Engineer: What is the starting design, and how does it sit?

Target, YukD from Streptococcus: MEEEYLNATIRYKDKEIDIRFSKLLSLQKVKMLICLNNLDKALSIIPSNWHLEIQGKLLRIEQHRALKEYPLGDGDVLEVIINE

Starting antibody Fv: VH: EVQLVESGGGLVQPGGSLRLSCAASGFTFDDYSMHWVRQATGKGLEWVSGIELGDLAIYPDSVKGRFTISRENAKNSLYLQMNSLRAGDTAVYYCARVTRFYKDDYTGMDVWGQGTTVTVSS VL: DIQMTQSPSTLSASVGDRVTITCRASQSVDEYLAWYQQKPGKAPKLLIYKADELYSGVPSRFSGSGSGTEFTLTISSLQPDDFATYYCKQDLDLITFGQGTKVEIK

Backbone model:
């Protein structure tokens, strides 16, 4: 049986990439994979201290909890937020 | 010997579906990103999709929502599920292994299969 | 999207000639550029990565240069085996190939 996956848009300013990943991952793990695969360069993210947040929903996602625990669907947008 | 062999191509009507497979051998499959690249007859190369380390998949707008790349590491196999096919999807489809150079900062598609042909026609 | 434009589209040359193919990016791709060779009915082969690094087993008559938006592939003395189509590819922002340059016998 296939693992449950999410097709999401990762957005930073005017740049977007469309990625698909396992809902067993947390937002922190998704960030780790983005960086591991140099996709942070594709998004022109210069600062190293950033995190992902769901855009357009009144939903707080804990960075270390599995995404399957949240009501996320295909086409959801995750915004890159620079930590200061 | 490092080898990639595609299969699953064929003739399909617009709106139809096909699933392409790529069998890998001669290397540690799990250690590499894998991509699909297509080429219409008499045309250039076009990137279709990639599955990166950690099974993170990426897509261009042209196939987003219609194509799904996946892999089964235990079977050394890469897949491309193609749905809602259009005439513009007619091409030879190659799978390619991506090698990382200089600590993963630079890459190249250093091993390619022979290709499998997809024809979308009424 | 980053567009990659190659010139010329077709080039006629003789064995022994020095051949230069250019690739221009619509925005900087730094050194995230590779060159591929393709013969009819065959899959592409990697020639150069990181703009100027020769891939293992590729003859030394091939060389690449450039960074940012302008890149060149040079074949110092064309051999019969070099008649093929050449593609540049950027992989800084997703992946985009140039449209190809066909090198033909004069």
């Amino acid at each position: 049986m296939e693992e449950e996956y999410l097709n999401a848009t990762i957005r930073y300013k005017d740049k977007e990439i469309d990625i698909r990943f396992s809902k067993l991952l947390s937002l922190q793990k998704v960030k780790m994979l983005i960086c591991l695969n140099n996709l942070d360069k594709a998004l022109s993210i210069i600062p190293s201290n950033w995190h992902l947040e769901i855009q357009g929903k009144l939903l707080r996602i804990e960075q270390h909890r599995a995404l399957k625990e949240y009501p996320l669907g295909d086409g959801d947008v995750l915004e890159v937020i620079i930590n200061e | 010997e490092v080898q990639l062999v595609e299969s699953g191509g064929g003739l399909v009507q617009p709106g139809g579906s096909l699933r392409l497979s790529c069998a890998a051998s001669g290397f540690t499959f799990d250690d590499y990103s894998m991509h699909w690249v297509r080429q219409a007859t008499g045309k250039g190369l076009e990137w279709v999709s990639g599955i990166e380390l950690g099974d993170l998949a990426i897509y261009p707008d042209s196939v987003k929502g219609r194509f799904t790349i996946s892999r089964e590491n235990a079977k050394n196999s890469l897949y491309l599920q193609m749905n809602s096919l259009r005439a513009g999807d007619t091409a030879v489809y190659y799978c390619a292994r991506v090698t990382r150079f200089y600590k993963d900062d630079y890459t190249g598609m250093d091993v390619w299969g022979q290709g499998t042909t997809v024809t979308v026609s009424s | 999207d980053i567009q990659m434009t190659q010139s010329p589209s077709t080039l006629s040359a003789s064995v022994g000639d020095r051949v230069t193919i250019t690739c221009r990016a619509s925005q900087s791709v730094d050194e995230y550029l590779a060159w591929y060779q393709q013969k009819p009915g065959k899959a592409p082969k990697l020639l150069i990565y990181k703009a100027d690094e020769l891939y293992s087993g590729v003859p030394s008559r091939f060389s690449g240069s450039g960074s940012g938006t302008e890149f060149t592939l040079t074949i110092s003395s064309l051999q019969p085996d070099d008649f093929a189509t050449y593609y540049c590819k950027q992989d800084l922002d997703l992946i985009t190939f140039g449209q190809g340059t066909k090198v033909e016998i004069k």

Analyst: The structures here are models, so every effect on binding is a prediction. Numbering is sequential along each chain, heavy (HC) and light (LC). CDR-H2 lies along a target strand, with HC A57 and Y59 making backbone hydrogen bonds to target R20 and D18. HC L53 and L56 reach a target helix at L36 and L33. Salt bridges join HC K64, HC D105 and LC D93 to target D18, K41 and K15, respectively.

Engineer: What happens in the first round, with HC G54I, HC L56F and LC L94I?

Analyst: HC G54 grazes target L33, HC L56 rests against target I19 and L33, and LC L94 brushes target I17 and A42. Predicted affinity is far lower, and no reliable pose emerges. Extra bulk may crowd CDR-H2, though the mutations cannot be separated.

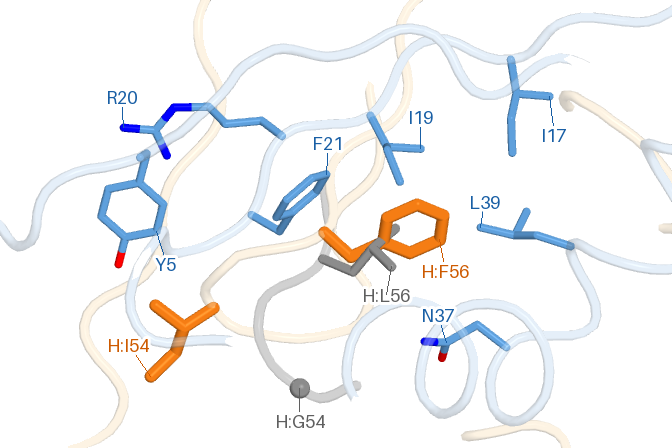
HC L56F and G54I overlaid on the parent pose near target I19 and F21, with old side chains gray, new ones orange and target residues blue. Here and below, any dashes link polar atoms that lie close in one sampled model; the description keeps to bonds found in a majority of the models.

Engineer: And HC I58P with LC D93G?

Analyst: HC I58 contacts target L39, and LC D93 pairs with target K15. The predicted affinity is lower. Proline only skims target D18 and I19, and glycine target A42. Losing either the hydrophobic contact or the salt bridge could explain it.

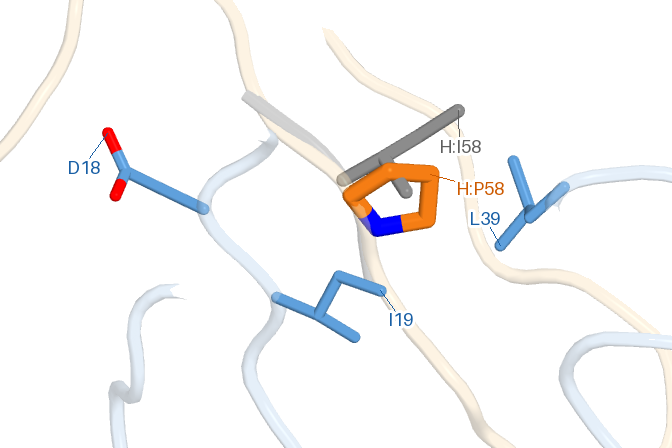
HC I58P with target D18, I19 and L39.

Engineer: What about HC L53A, HC Y59F and LC L94Y?

Analyst: HC L53 leans on target L36 and hydrogen-bonds through backbone to target N37. HC Y59 pairs with target D18, while LC L94 is peripheral. Predicted affinity comes out much lower, with no dependable placement. Alanine may be too short to cover target L36, among other possible causes.

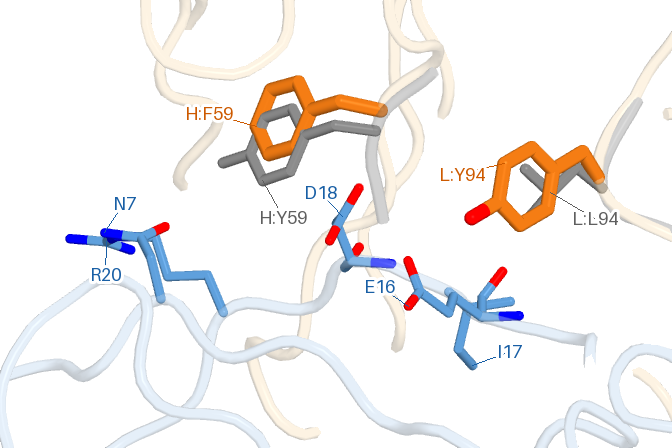
LC L94Y and HC Y59F overlaid on the parent pose near target E16, I17 and D18.

Engineer: How do HC L53S, HC R100L and LC D93E fare?

Analyst: Besides the HC L53 contacts and LC D93 salt bridge, these affect HC R100, which lightly touches target L36 and N37. Again predicted affinity is far lower and the pose uncertain. Serine removes hydrophobic surface, a plausible but unisolated cause.

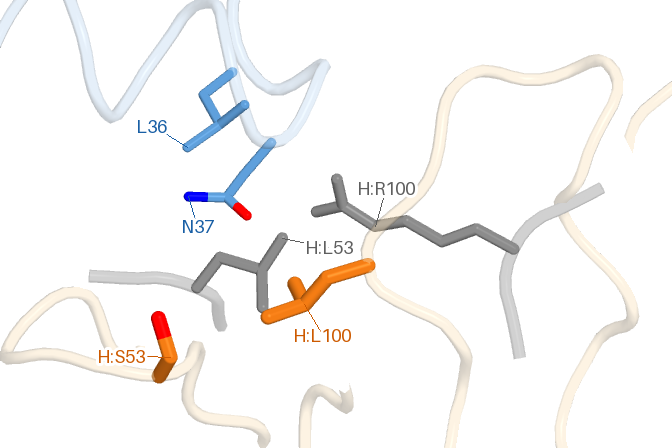
HC L53S and R100L overlaid on the parent pose beside target L36 and N37.

Engineer: What does HC A57M do alone?

Analyst: The alanine bonds backbone to backbone with target R20. Predicted affinity is far higher, making this the parent sequence. Methionine keeps that bond and lies against target Y5 and R20, its flexible chain probably covering surface alanine cannot reach. HC L56 gains target L39 and HC D105 bonds to target N38, while HC I58 loosens from target L39 and LC D93 loses its salt bridge.

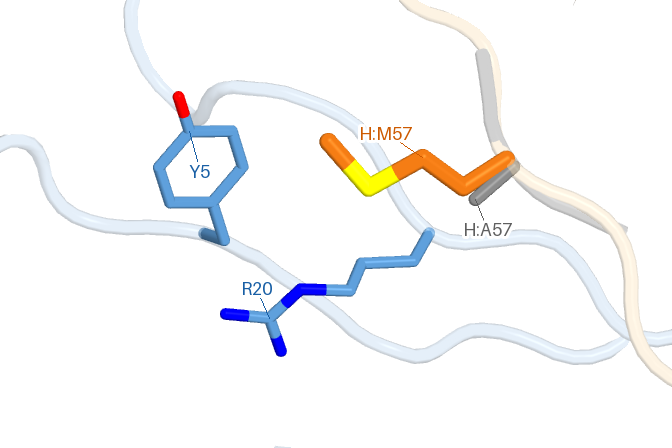
HC A57M with target Y5 and R20.

Engineer: Next, HC T28D with HC M57P?

Analyst: HC T28, in CDR-H1, has no steady contact; HC M57 holds target Y5 and R20. This pair has much lower predicted affinity and no trustworthy pose. Proline lacks an amide hydrogen, so it probably disrupts the strand pairing as well as removing methionine's reach.

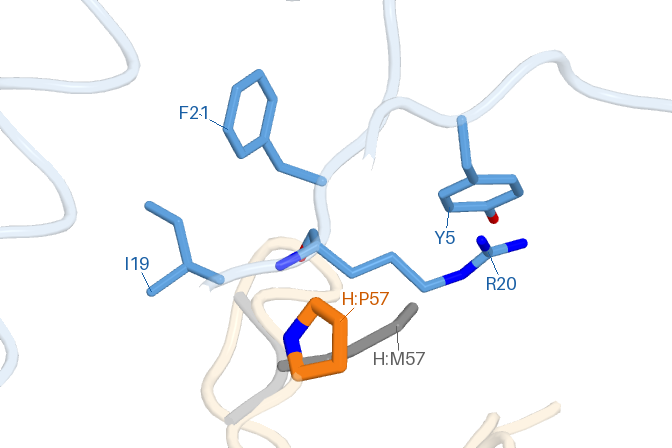
HC M57P overlaid on the parent pose near target Y5 and R20.

Engineer: And HC I58L with LC D93N?

Analyst: HC I58 now only brushes target D18, I19 and L39, and LC D93 grazes target A42. Predicted affinity is higher, so both enter the parent sequence. Leucine settles against target I19 and asparagine against target A42. LC L94 gains target I17, although HC L56 loses target L39. Leucine's branching may fit this hydrophobic strand better.

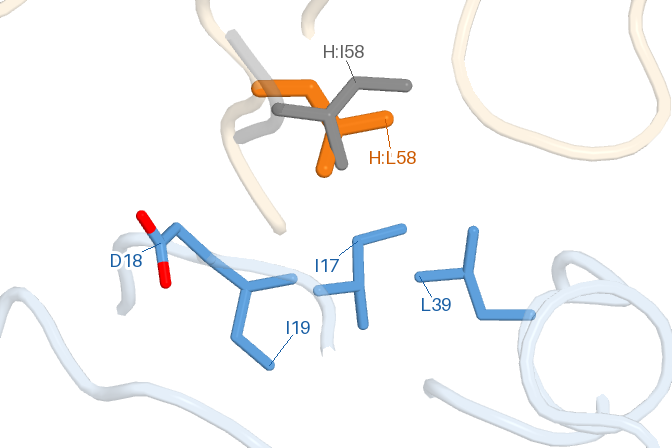
HC I58L with target I17, D18, I19 and L39.

Engineer: What comes of HC D30G, K103D and Y106H?

Analyst: None of these CDR-H1 and CDR-H3 residues steadily touches the target. Predicted affinity is about the same, and the parent sequence stays. The replacements make no lasting contacts either, which likely explains the tolerance.

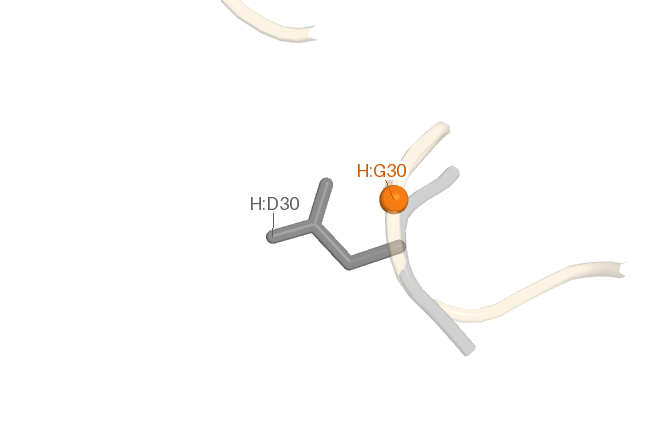
HC D30G, with no target residue close enough to draw.

Engineer: How about HC D55G, HC Y59E and LC L92S?

Analyst: HC D55 skims target R20 and F21. In this parent, HC Y59 lies against target R20, and LC L92 against target K41 and A42. The result is far lower predicted affinity. The pose shifts, glutamate and serine lose contact, and glycine remains marginal. HC R100 also loses a hydrogen bond to the target L36 backbone. Removing the ring and leucine probably costs packing.

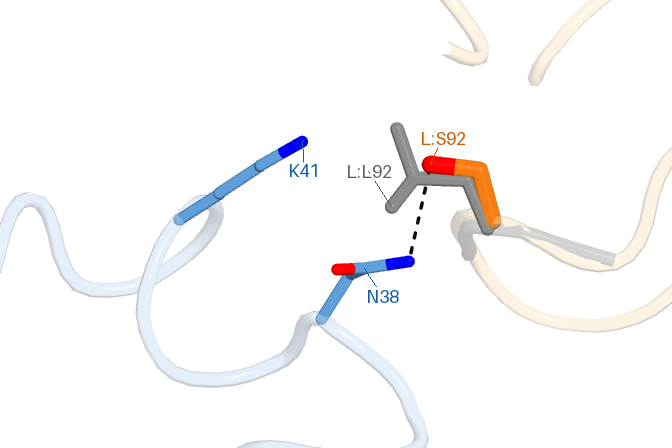
LC L92S near target N38 and K41, with the old binder overlaid on the new pose.

Engineer: And HC Y59G, LC L92A and LC N93L?

Analyst: The old residues cover target R20, K41 and A42. Predicted affinity is much lower. Glycine loses contact, alanine just reaches target A42, and leucine grazes target E16 and A42. HC L58 gains target I17, evidently without compensating. HC Y59 and LC L92 change together in both rounds, so either could be responsible.

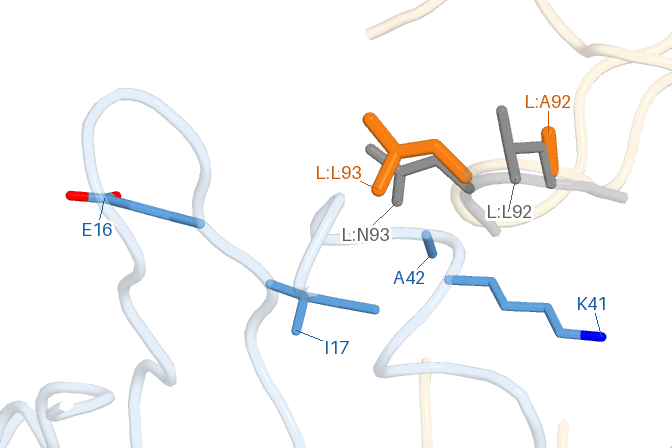
LC N93L and L92A with target E16, I17, K41 and A42.

Engineer: What follows from HC S33V and R100I?

Analyst: HC S33 brushes target N37, and HC R100 hydrogen-bonds to the target L36 backbone. Predicted affinity ends up far lower. Neither replacement holds a contact, and HC L56 loses target I34, though LC Y32 gains a bond to target K41. Isoleucine cannot replace arginine's side-chain hydrogen bonding, which may matter at this polar spot.

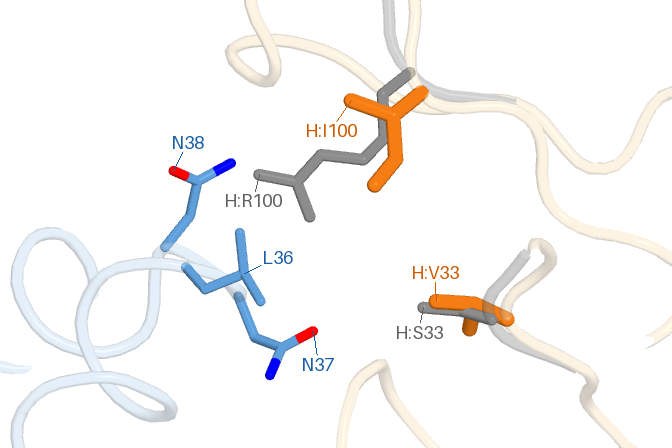
HC R100I and S33V near target L36, N37 and N38.

Engineer: What about HC T99Q, Y102D and K103G?

Analyst: All lie in CDR-H3 without steady target contacts. With these, predicted affinity is higher, and they join the parent sequence. HC G103 bonds backbone to backbone with target L36, HC D102 grazes it, and HC Q99 stays clear. HC R100 trades its hydrogen bond for packing against target N37, and HC D61 no longer sits near like-charged target D18. Glycine may let the loop bend toward the helix, but its contribution is not isolated.

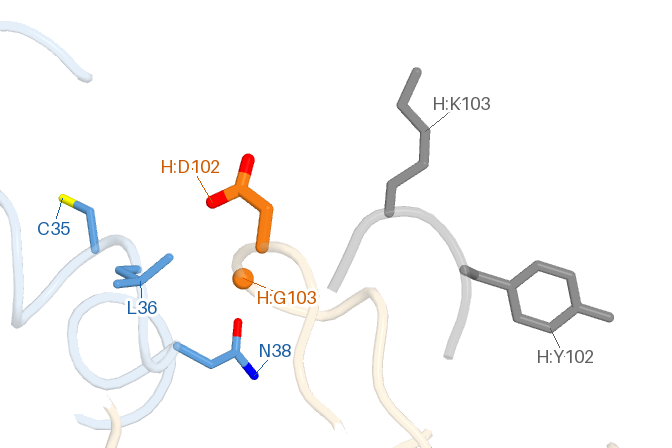
HC K103G and Y102D near target C35, L36 and N38, with the old binder overlaid on the new pose.

Engineer: And HC L53T with D55L?

Analyst: HC L53 still engages target L36 and N37, while HC D55 skims target R20 and F21. Predicted affinity is far lower, without a credible pose. Alanine, serine and threonine at HC 53 all accompany this outcome, suggesting leucine's hydrophobic reach matters, although each comes with other mutations.

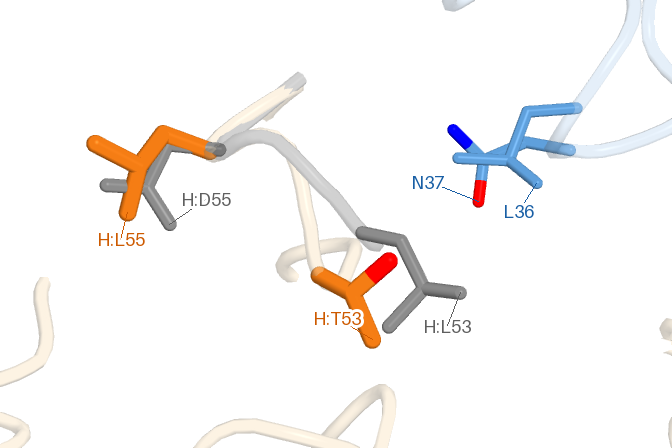
HC L53T and D55L overlaid on the parent pose near target L36 and N37.

Engineer: What does reverting with LC N93D do?

Analyst: The asparagine rests against target A42. Predicted affinity is essentially unchanged, so the parent sequence keeps it. Aspartate touches that alanine more lightly. This hints that HC I58L supplies the earlier paired gain, though the background now differs.

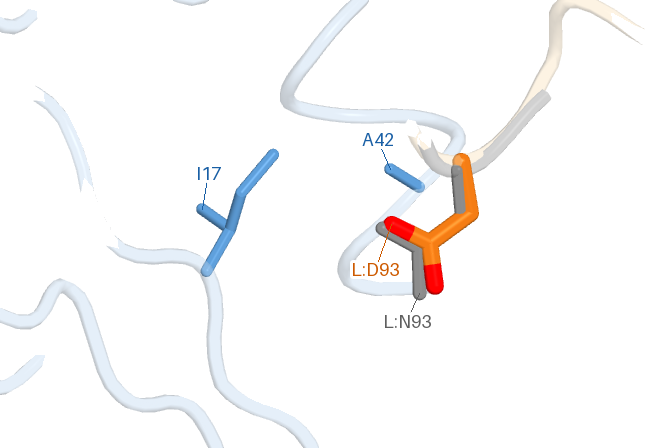
LC N93D with target I17 and A42.

Engineer: And HC L56V?

Analyst: The leucine nestles among target I19, F21, L33 and I34. There is little change in predicted affinity, and leucine stays. Valine retains target I19 and L33, while LC Y32 gains contact with target K41. A smaller aliphatic residue apparently suffices.

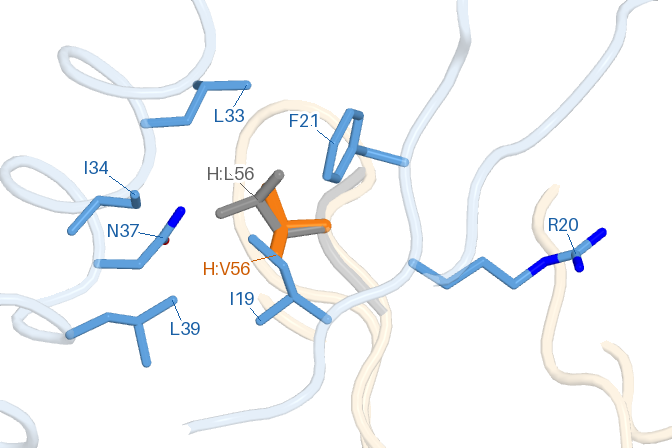
HC L56V with target I19, F21, L33 and I34.

Engineer: How do HC E52Y, M57W and L58F fare?

Analyst: HC E52 contacts target N37, HC M57 target Y5 and R20, and HC L58 target I17 and I19. Predicted affinity is much lower, and the model finds no convincing pose. Rigid aromatic rings may overcrowd this stretch, but no single mutation can be blamed.

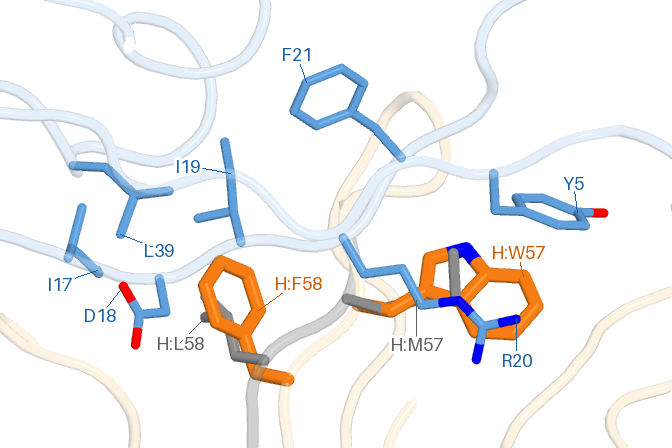
HC M57W and L58F overlaid on the parent pose near target Y5, I17, I19 and R20.

Engineer: What about HC D102S?

Analyst: The aspartate only brushes target L36. Predicted affinity stays about level, and the parent sequence stands. Serine makes the same light contact, so the negative charge seems dispensable.

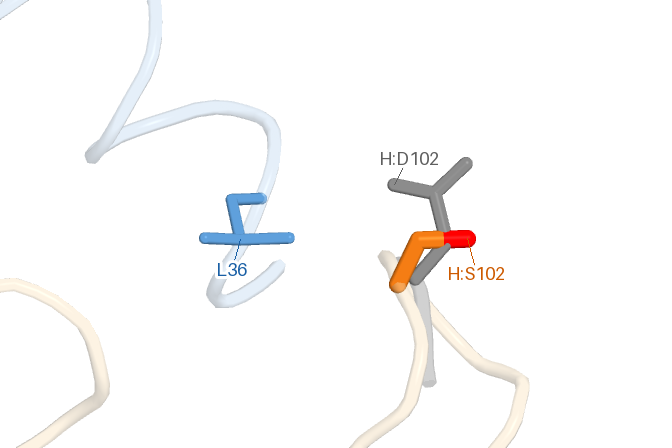
HC D102S beside target L36.

Engineer: Which design is best overall?

Analyst: The one combining HC A57M, I58L, T99Q, Y102D and K103G with LC D93N. Its predicted affinity is far higher than the start's, and its modelled interface is confident.

Final sequences: VH: EVQLVESGGGLVQPGGSLRLSCAASGFTFDDYSMHWVRQATGKGLEWVSGIELGDLMLYPDSVKGRFTISRENAKNSLYLQMNSLRAGDTAVYYCARVQRFDGDDYTGMDVWGQGTTVTVSS VL: DIQMTQSPSTLSASVGDRVTITCRASQSVDEYLAWYQQKPGKAPKLLIYKADELYSGVPSRFSGSGSGTEFTLTISSLQPDDFATYYCKQDLNLITFGQGTKVEIK

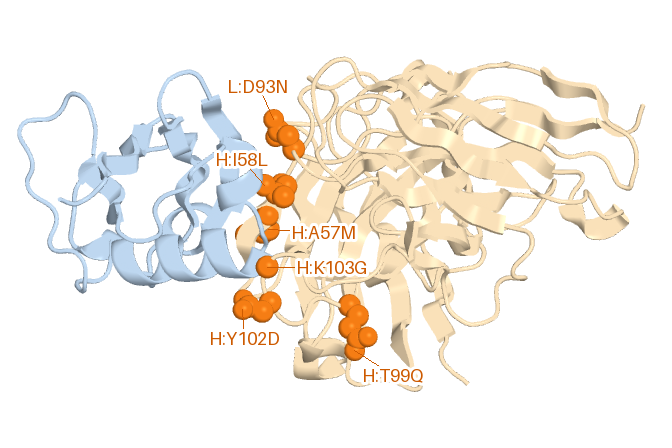
The final complex, target pale blue and binder pale orange, with side chains that differ from the start as orange spheres.

Engineer: So what does this target want?

Analyst: The predictions favor a CDR-H2 that pairs with the target strand and covers nearby hydrophobic surface. Methionine at HC 57, over target Y5 and R20, has the clearest support. Leucine suits HC 58 against target I17 and I19 and HC 53 against target L36, while leucine or valine serves at HC 56. The favored design also keeps HC Y59 on target R20, HC K64 paired with target D18, LC L92 on target K41, and HC E52 and R100 at target N37. Glycine at HC 103 accompanies a backbone bond to target L36, whereas LC 93 and HC 102 tolerate small polar alternatives.

With the caution that they appear only in combinations, the predictions disfavor proline at HC 57 or 58, added aromatic bulk in CDR-H2, aliphatic replacements for HC R100, and shrinking HC L53, HC Y59 or LC L92.